The binder, a nanobody, covers a patch of mostly β-strand on the YlzJ-like protein from Paenibacillaceae. The patch offers exposed backbone and hydrophobic side chains, bordered by acidic and basic residues. All structures and binding outcomes here are predictions from computer models, not measurements.

Target sequence: MSNMHELKMAVTLEHHVVLTLEDGNSIVGLPKWGHRPEKVQIRTVEGAVWVMLEEIKHVTRIIPMQF

Starting nanobody: EVQLQASGGGLVQAGGSLRLSCAASGRTLSNYTVAWFRQAPGKEREFVTAIYVKTETESYTDSVKGRFTISRDNAKNTVYLEMNSLKPEDTAVYYCATAWGWSLDRARSESYYDYWGQGTQVTVSS

Here is the predicted structure of the unmutated complex.
Amino acid sequence: MSNMHELKMAVTLEHHVVLTLEDGNSIVGLPKWGHRPEKVQIRTVEGAVWVMLEEIKHVTRIIPMQF
Amino acid sequence: EVQLQASGGGLVQAGGSLRLSCAASGRTLSNYTVAWFRQAPGKEREFVTAIYVKTETESYTDSVKGRFTISRDNAKNTVYLEMNSLKPEDTAVYYCATAWGWSLDRARSESYYDYWGQGTQVTVSS
Repeated sequence: MSNMHELKMAVTLEHHVVLTLEDGNSIVGLPKWGHRPEKVQIRTVEGAVWVMLEEIKHVTRIIPMQF
Repeated sequence: EVQLQASGGGLVQAGGSLRLSCAASGRTLSNYTVAWFRQAPGKEREFVTAIYVKTETESYTDSVKGRFTISRDNAKNTVYLEMNSLKPEDTAVYYCATAWGWSLDRARSESYYDYWGQGTQVTVSS
């Protein structure tokens, strides 16, 4: 699954993501796995958000450029 | 029109646990955001946590992350706040509030919420 693959990569590589949700909302932050297998935690500038994986429509990784 | 009844407060020693309830009547909470706010003596009321009932998307302020858990029971039209590892700084009057829909940014603001319950006192002694 491309969304799950992108999410796993973001957690492993510590990339921030933009999540687009099925309800039209977007969340920006650093994804982390917790002990709730059906959800992902997103650490945002305002606090922690837990999102059901099934509500994620699209995952965009924010990859910093390096020289 | 939504009416909210907050309950479950009390006196507890530091390290203890409490569960608060926010029971709703008038409308089913399925498309509502329900939040808990708290106000300690001499302080402004502050955001604690929120849940979008439809999707179970949960948001927490940093000071309660890992200690508090918000949840829903659709059959009882009720939202719960499970508070664990309580600290004296958690002492406050806790209010539940609700609004139609969900907005991650605005759900942390008091002005987002249209309906408020009466407060329930939580006191944590050392």

Numbering is sequential along each chain, not an antibody scheme. At the start, binder E58 and Y60 pair backbone to backbone with target W50 and A48, and E58 forms salt bridges with target R36 and K39. In CDR3, W102 rests on target N25, L104 on I27 and V49, and R108 on E46. Each variant is compared with its parent, the best design so far.

## Variant 1: positions 103 and 104

Scoring of S to M at position 103 with L to Q at position 104 places predicted binding level with the parent. Binder S103 only grazes target N25, whereas the methionine lies against M52, E54 and E55 in a different pose. The polar glutamine gives up the leucine's contacts with target I27 and V49. Gain and loss may cancel, and the parent stays.

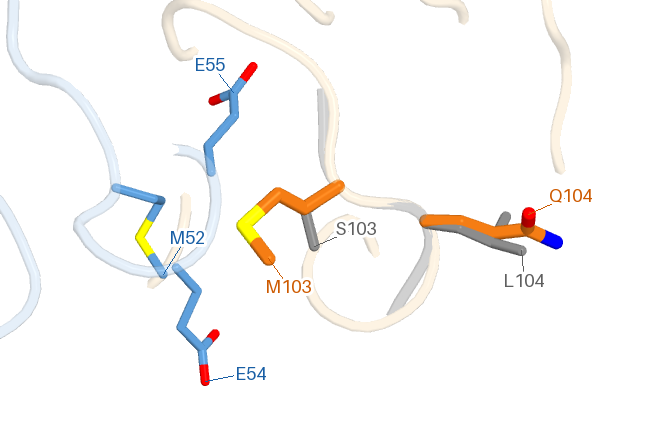
S to M at 103 and L to Q at 104 near target M52, E54 and E55, with the old binder laid onto the new pose (old side chains gray, new orange, target residues blue). These views use one predicted model apiece and draw its polar contacts as dashes; the discussion ignores those that don't recur across predictions.

## Variant 2: positions 55 and 57

With T to N at position 55 and T to I at position 57, the variant looks like a worse binder in the prediction. In the parent, T55 sits against target E55 and T57 brushes V49, W50 and V51. The variant has no reliable pose, so neither mutation can be singled out, and both are dropped.

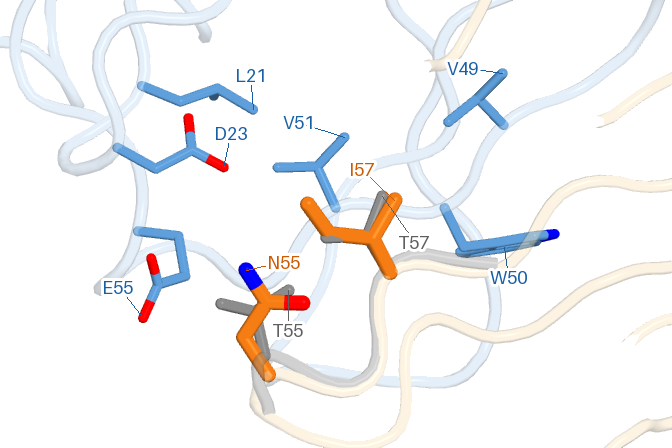
T to N at 55 and T to I at 57, with target V49, W50, V51 and E55.

## Variant 3: positions 59 and 102

Predicted binding improves after S to F at position 59 and W to N at position 102. The serine hardly reaches target A48 and V49, while the phenylalanine packs against V49. Where the tryptophan leans on target N25, the asparagine hydrogen bonds to D23 and makes a backbone hydrogen bond with N25. Binder L104 trades target V49 for N25, and R108 adds contacts with G47 and A48. Both mutations plausibly suit their surroundings, one greasy and one polar, and they are carried forward together.

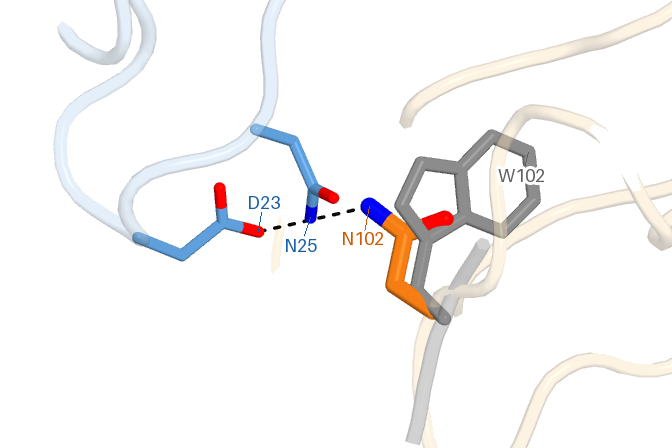
W to N at 102, with target D23 and N25.

## Variant 4: positions 52 and 103

If we introduce Y to R at position 52 and S to D at position 103, we expect much tighter binding. The tyrosine skims target D23, the arginine holds no stable contact, and the aspartate just reaches N25. Binder N102 loses its bond to target D23, and L104 leaves I27. These contacts do not explain the gain, though a positive charge near D23 may help. This becomes the parent.

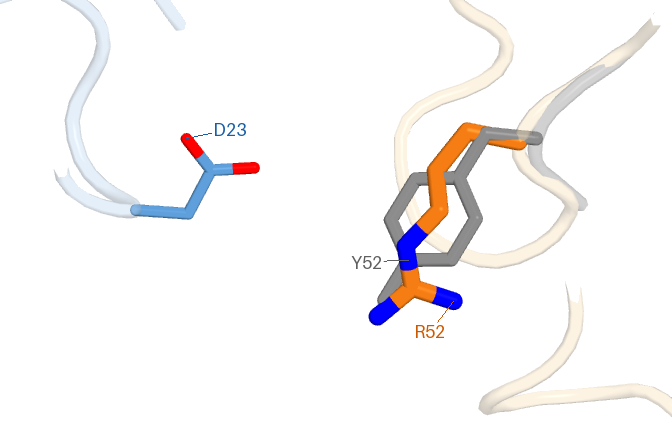
Y to R at 52, with target D23.

## Variant 5: positions 59 and 104

With F to Y at position 59 and L to M at position 104, the modelled bond with the target is far weaker than the parent's. The tyrosine still meets target V49. The methionine extends the leucine's contact with N25 to L21 and I27, and adds a backbone hydrogen bond to N25. Burying the tyrosine's hydroxyl could be costly, but the contacts show no clear cause. Neither mutation is kept.

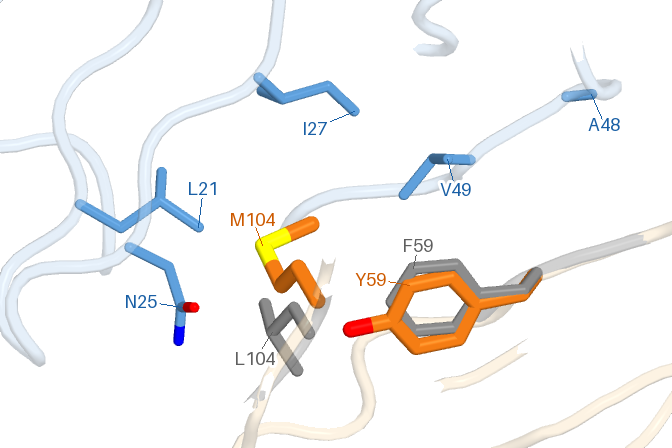
F to Y at 59 and L to M at 104, with target L21, N25, I27 and V49.

## Variant 6: positions 57 and 108

Against the parent, T to K at position 57 with R to Y at position 108 is predicted to be far weaker. No dependable pose emerges. The tyrosine removes an arginine that hydrogen bonds to the backbone of target E46 and A48, and the lysine brings charge to a spot beside hydrophobic I27 and V49. Either could be responsible, and the parent stands.

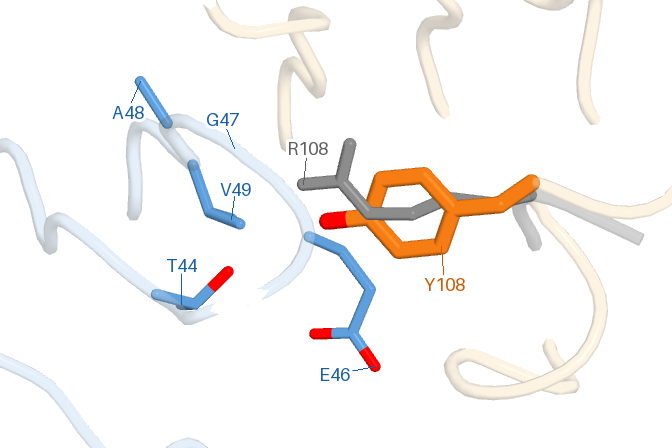
R to Y at 108, with target E46, G47 and A48.

## Variant 7: positions 59 and 102

Scoring of F to I at position 59 with N to I at position 102 puts predicted binding far below the parent. Binder I59 still contacts target V49. I102 keeps the backbone bond to N25 but sets a nonpolar side chain against acidic D23, probably a poor match. Binder R108 also exchanges its hydrogen bonds to the target backbone for a salt bridge with E46. The pair is discarded.

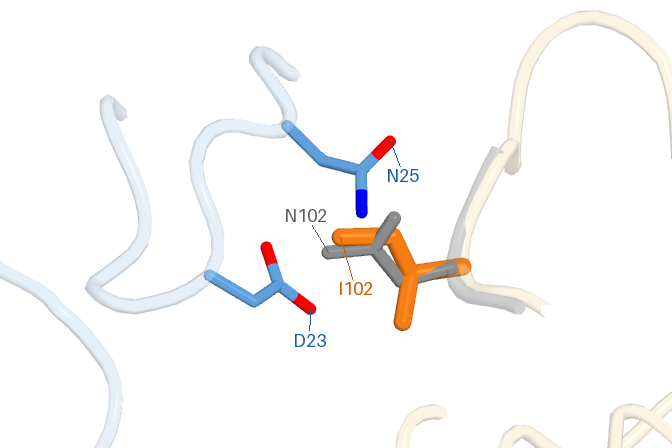
N to I at 102, with target D23 and N25.

## Variant 8: position 103

The variant with D to N at position 103 looks like a worse binder in the model. Both residues only brush target N25, and the variant even restores contacts from binder N102 to D23 and L104 to I27. Since the shapes are similar, the negative charge probably matters, although no salt bridge shows why. D103 stays.

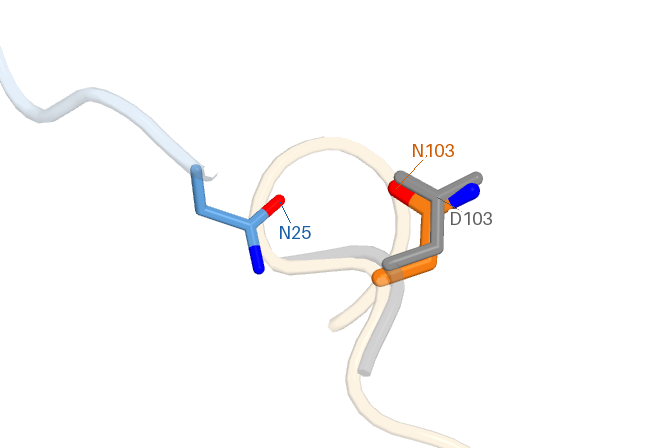
D to N at 103, with target N25.

## Variant 9: positions 56 and 104

Computed binding deteriorates sharply after E to P at position 56 and L to K at position 104. The model cannot settle on a pose. Binder E56 makes a backbone hydrogen bond with target K39, which proline's rigid backbone might disturb, and the lysine replaces a hydrophobic contact on N25 with a charged side chain. The effects cannot be separated, and both mutations are dropped.

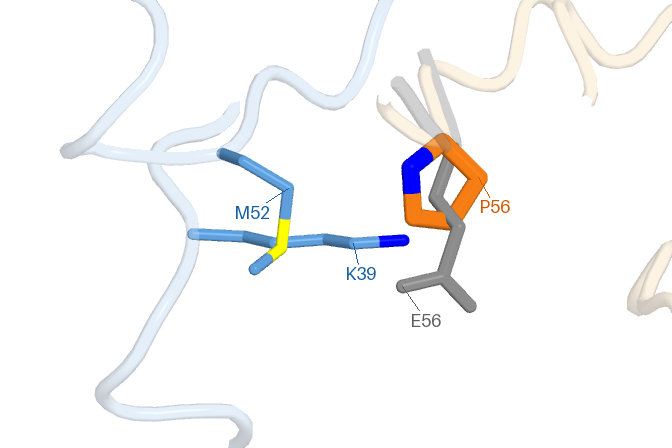
E to P at 56, with target K39 and M52, the variant laid onto the parent's pose.

## Variant 10: positions 57 and 102

If we introduce T to G at position 57 and N to Q at position 102, the prediction is much looser binding. The pose is again uncertain. Glycine may loosen the binder strand beside target V49 to V51, and glutamine may be too long for the asparagine's place by N25. The parent remains.

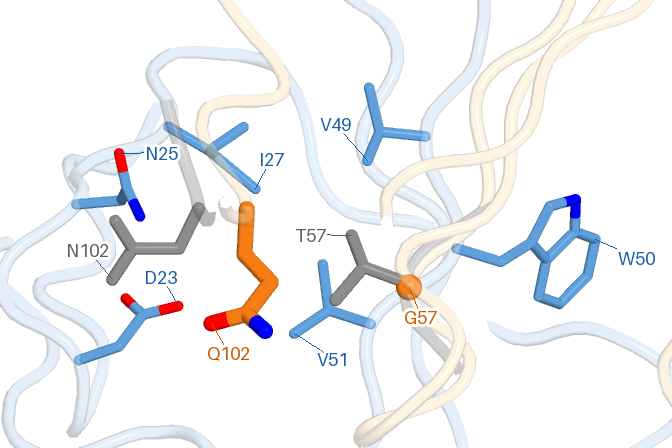
T to G at 57 and N to Q at 102, with target D23, N25, V49 and W50, the variant laid onto the parent's pose.

## Variant 11: position 30

With S to R at position 30, the predicted bond is about as strong as the parent's. Neither residue makes a lasting contact with the target from this CDR1 site, which probably explains the indifference. S30 is retained.

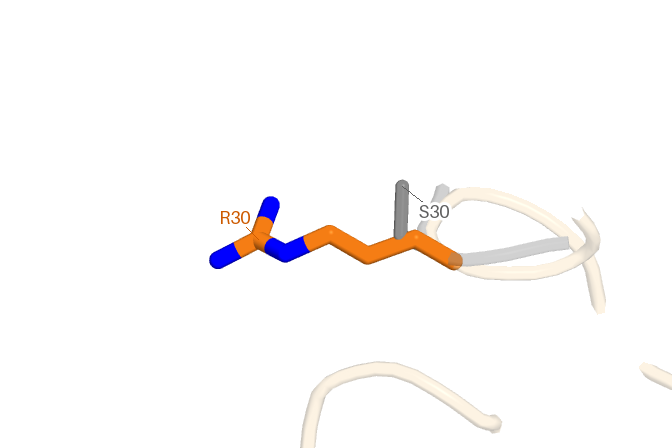
S to R at 30, with no target residue close enough to draw.

## Variant 12: positions 104 and 108

Against the parent, L to Y at position 104 with R to I at position 108 is modelled as weaker. The tyrosine spreads over target L21, N25 and I27 and adds a backbone bond to N25. The isoleucine still touches target E46 but loses the arginine's charge and its hydrogen bonds to E46 and A48. That loss may outweigh the extra packing, and neither mutation is kept.

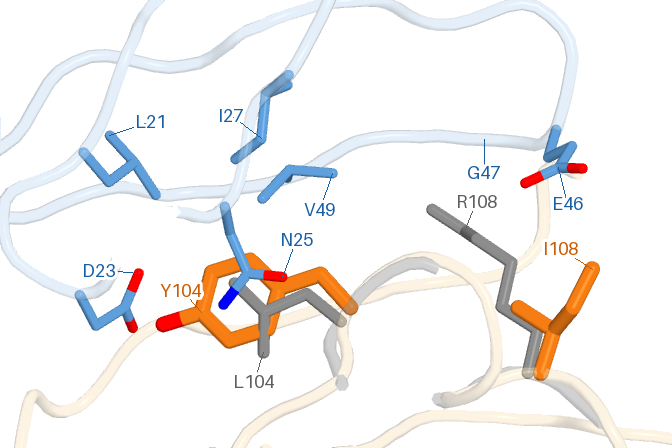
L to Y at 104 and R to I at 108, with target L21, N25, I27 and E46.

## Variant 13: positions 102 and 104

Scoring of N to Y at position 102 with L to F at position 104 predicts binding far below the parent's. The tyrosine keeps the backbone bond to target N25 and leans on that residue, while position 104 shifts from N25 to I27 and V49. Binder R108 lets go of target G47 and A48. Two rings may crowd the loop, and the parent is unchanged.

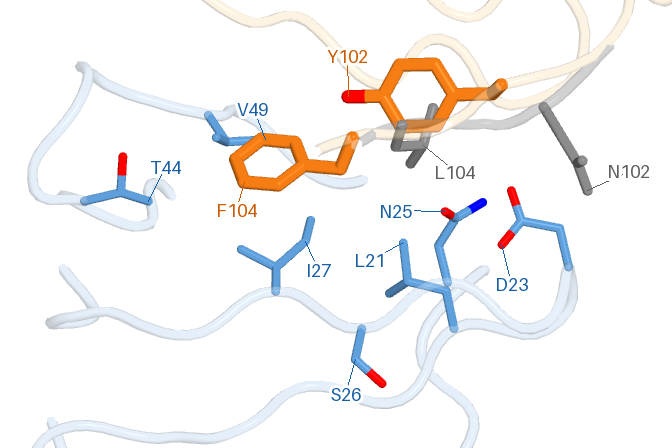
N to Y at 102 and L to F at 104, with target N25, I27 and V49.

## Variant 14: position 107

The variant with A to V at position 107 looks like a better binder by prediction. Neither residue holds a contact with the target, but neighboring R108 gains a salt bridge with target E46 while releasing G47 and A48. The effect is probably indirect, perhaps through the shape of CDR3; the same salt bridge does not rescue variant 7. V107 is carried forward.

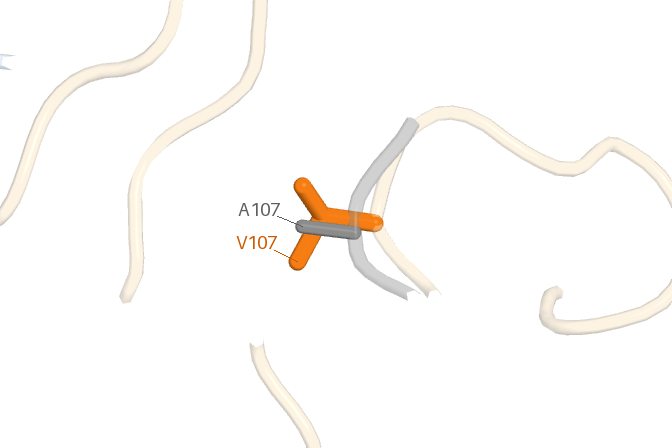
A to V at 107, with no target residue close enough to draw.

## Variant 15: position 59

Predicted binding deteriorates greatly after F to T at position 59. The phenylalanine covers target V49, whereas the threonine scarcely reaches it or A48. This lone mutation suggests that the hydrophobic ring matters. Tyrosine and isoleucine also reach V49 in variants that fare poorly, so contact alone may not suffice, though both come with a second mutation. F59 stays.

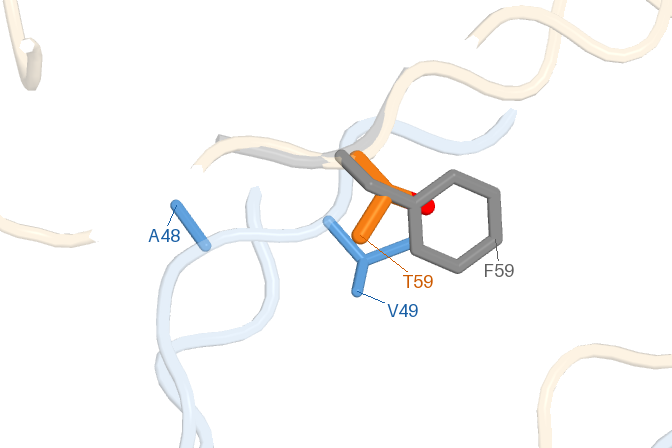
F to T at 59, with target A48 and V49.

## Variant 16: position 105

If we introduce D to N at position 105, we expect essentially steady binding. Binder D105 lies near the like charge of target E46 in the starting design, but has no stable contact in this parent, and nor does the asparagine. There seems to be little repulsion to relieve, and D105 is retained.

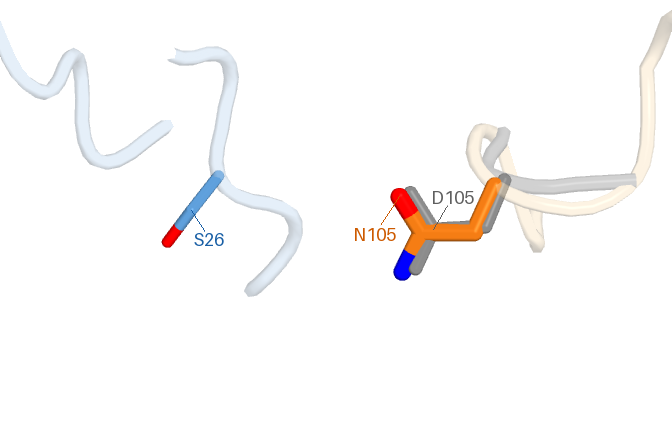
D to N at 105, with target S26.

## Variant 17: position 102

With N to Y at position 102 alone, the computed bond is far weaker than the parent's. The asparagine hydrogen bonds to the backbone of target D23 and makes a backbone bond with N25. The tyrosine loses both and simply lies on N25, like the original tryptophan. The site appears to prefer a short polar side chain, so N102 stays.

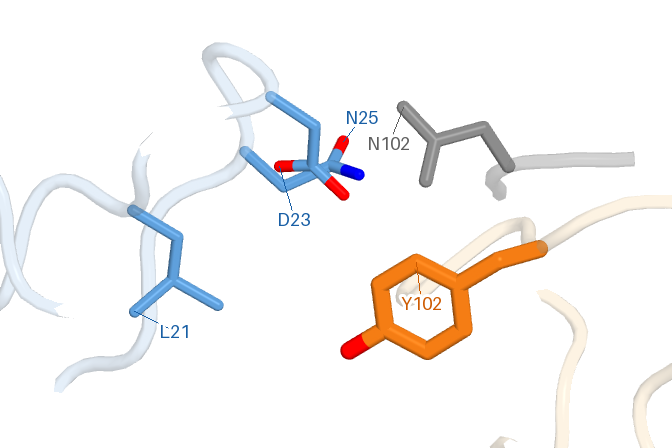
N to Y at 102, with target L21, D23 and N25.

## The design and its target

The best design is variant 14, predicted to bind far better than the start, with a confidently modelled interface. It carries R52, F59, N102, D103 and V107.

Final sequence: EVQLQASGGGLVQAGGSLRLSCAASGRTLSNYTVAWFRQAPGKEREFVTAIRVKTETEFYTDSVKGRFTISRDNAKNTVYLEMNSLKPEDTAVYYCATAWGNDLDRVRSESYYDYWGQGTQVTVSS

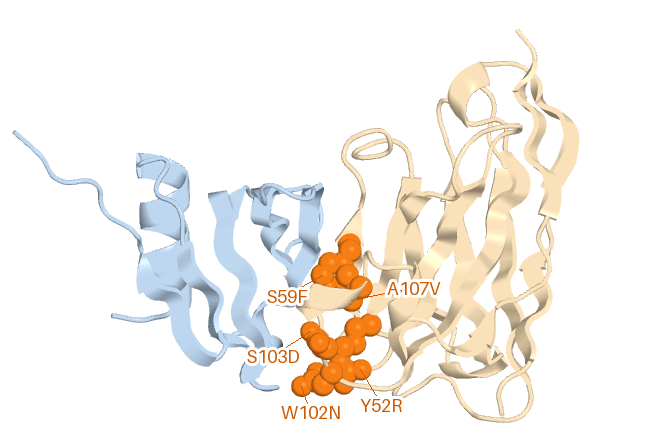
The whole final complex, with the target pale blue, the binder pale orange and side chains that differ from the start as orange spheres.

The predictions favor keeping the backbone pairing of binder E58 and Y60 with target W50 and A48, along with E58's salt bridges to R36 and K39, although neither position is varied here. Beside them, phenylalanine at binder 59 is the preferred cover for target V49. Around target D23 and N25, they favor asparagine at 102, with L104 resting on N25. Arginines at binder 52 and 108 form salt bridges with target D23 and E46 in the final model, though neither is tested alone. Aspartate at 103 and valine at 107 help predicted binding with little or no direct contact.

The clearest things to avoid are tyrosine at binder 102, threonine at 59 and neutralizing D103. Every variant that alters 55, 56 or 57 loses its reliable pose, and larger residues at 104 bring no predicted gain, but all of these involve paired mutations. The mutations tried at 30 and 105 make little difference.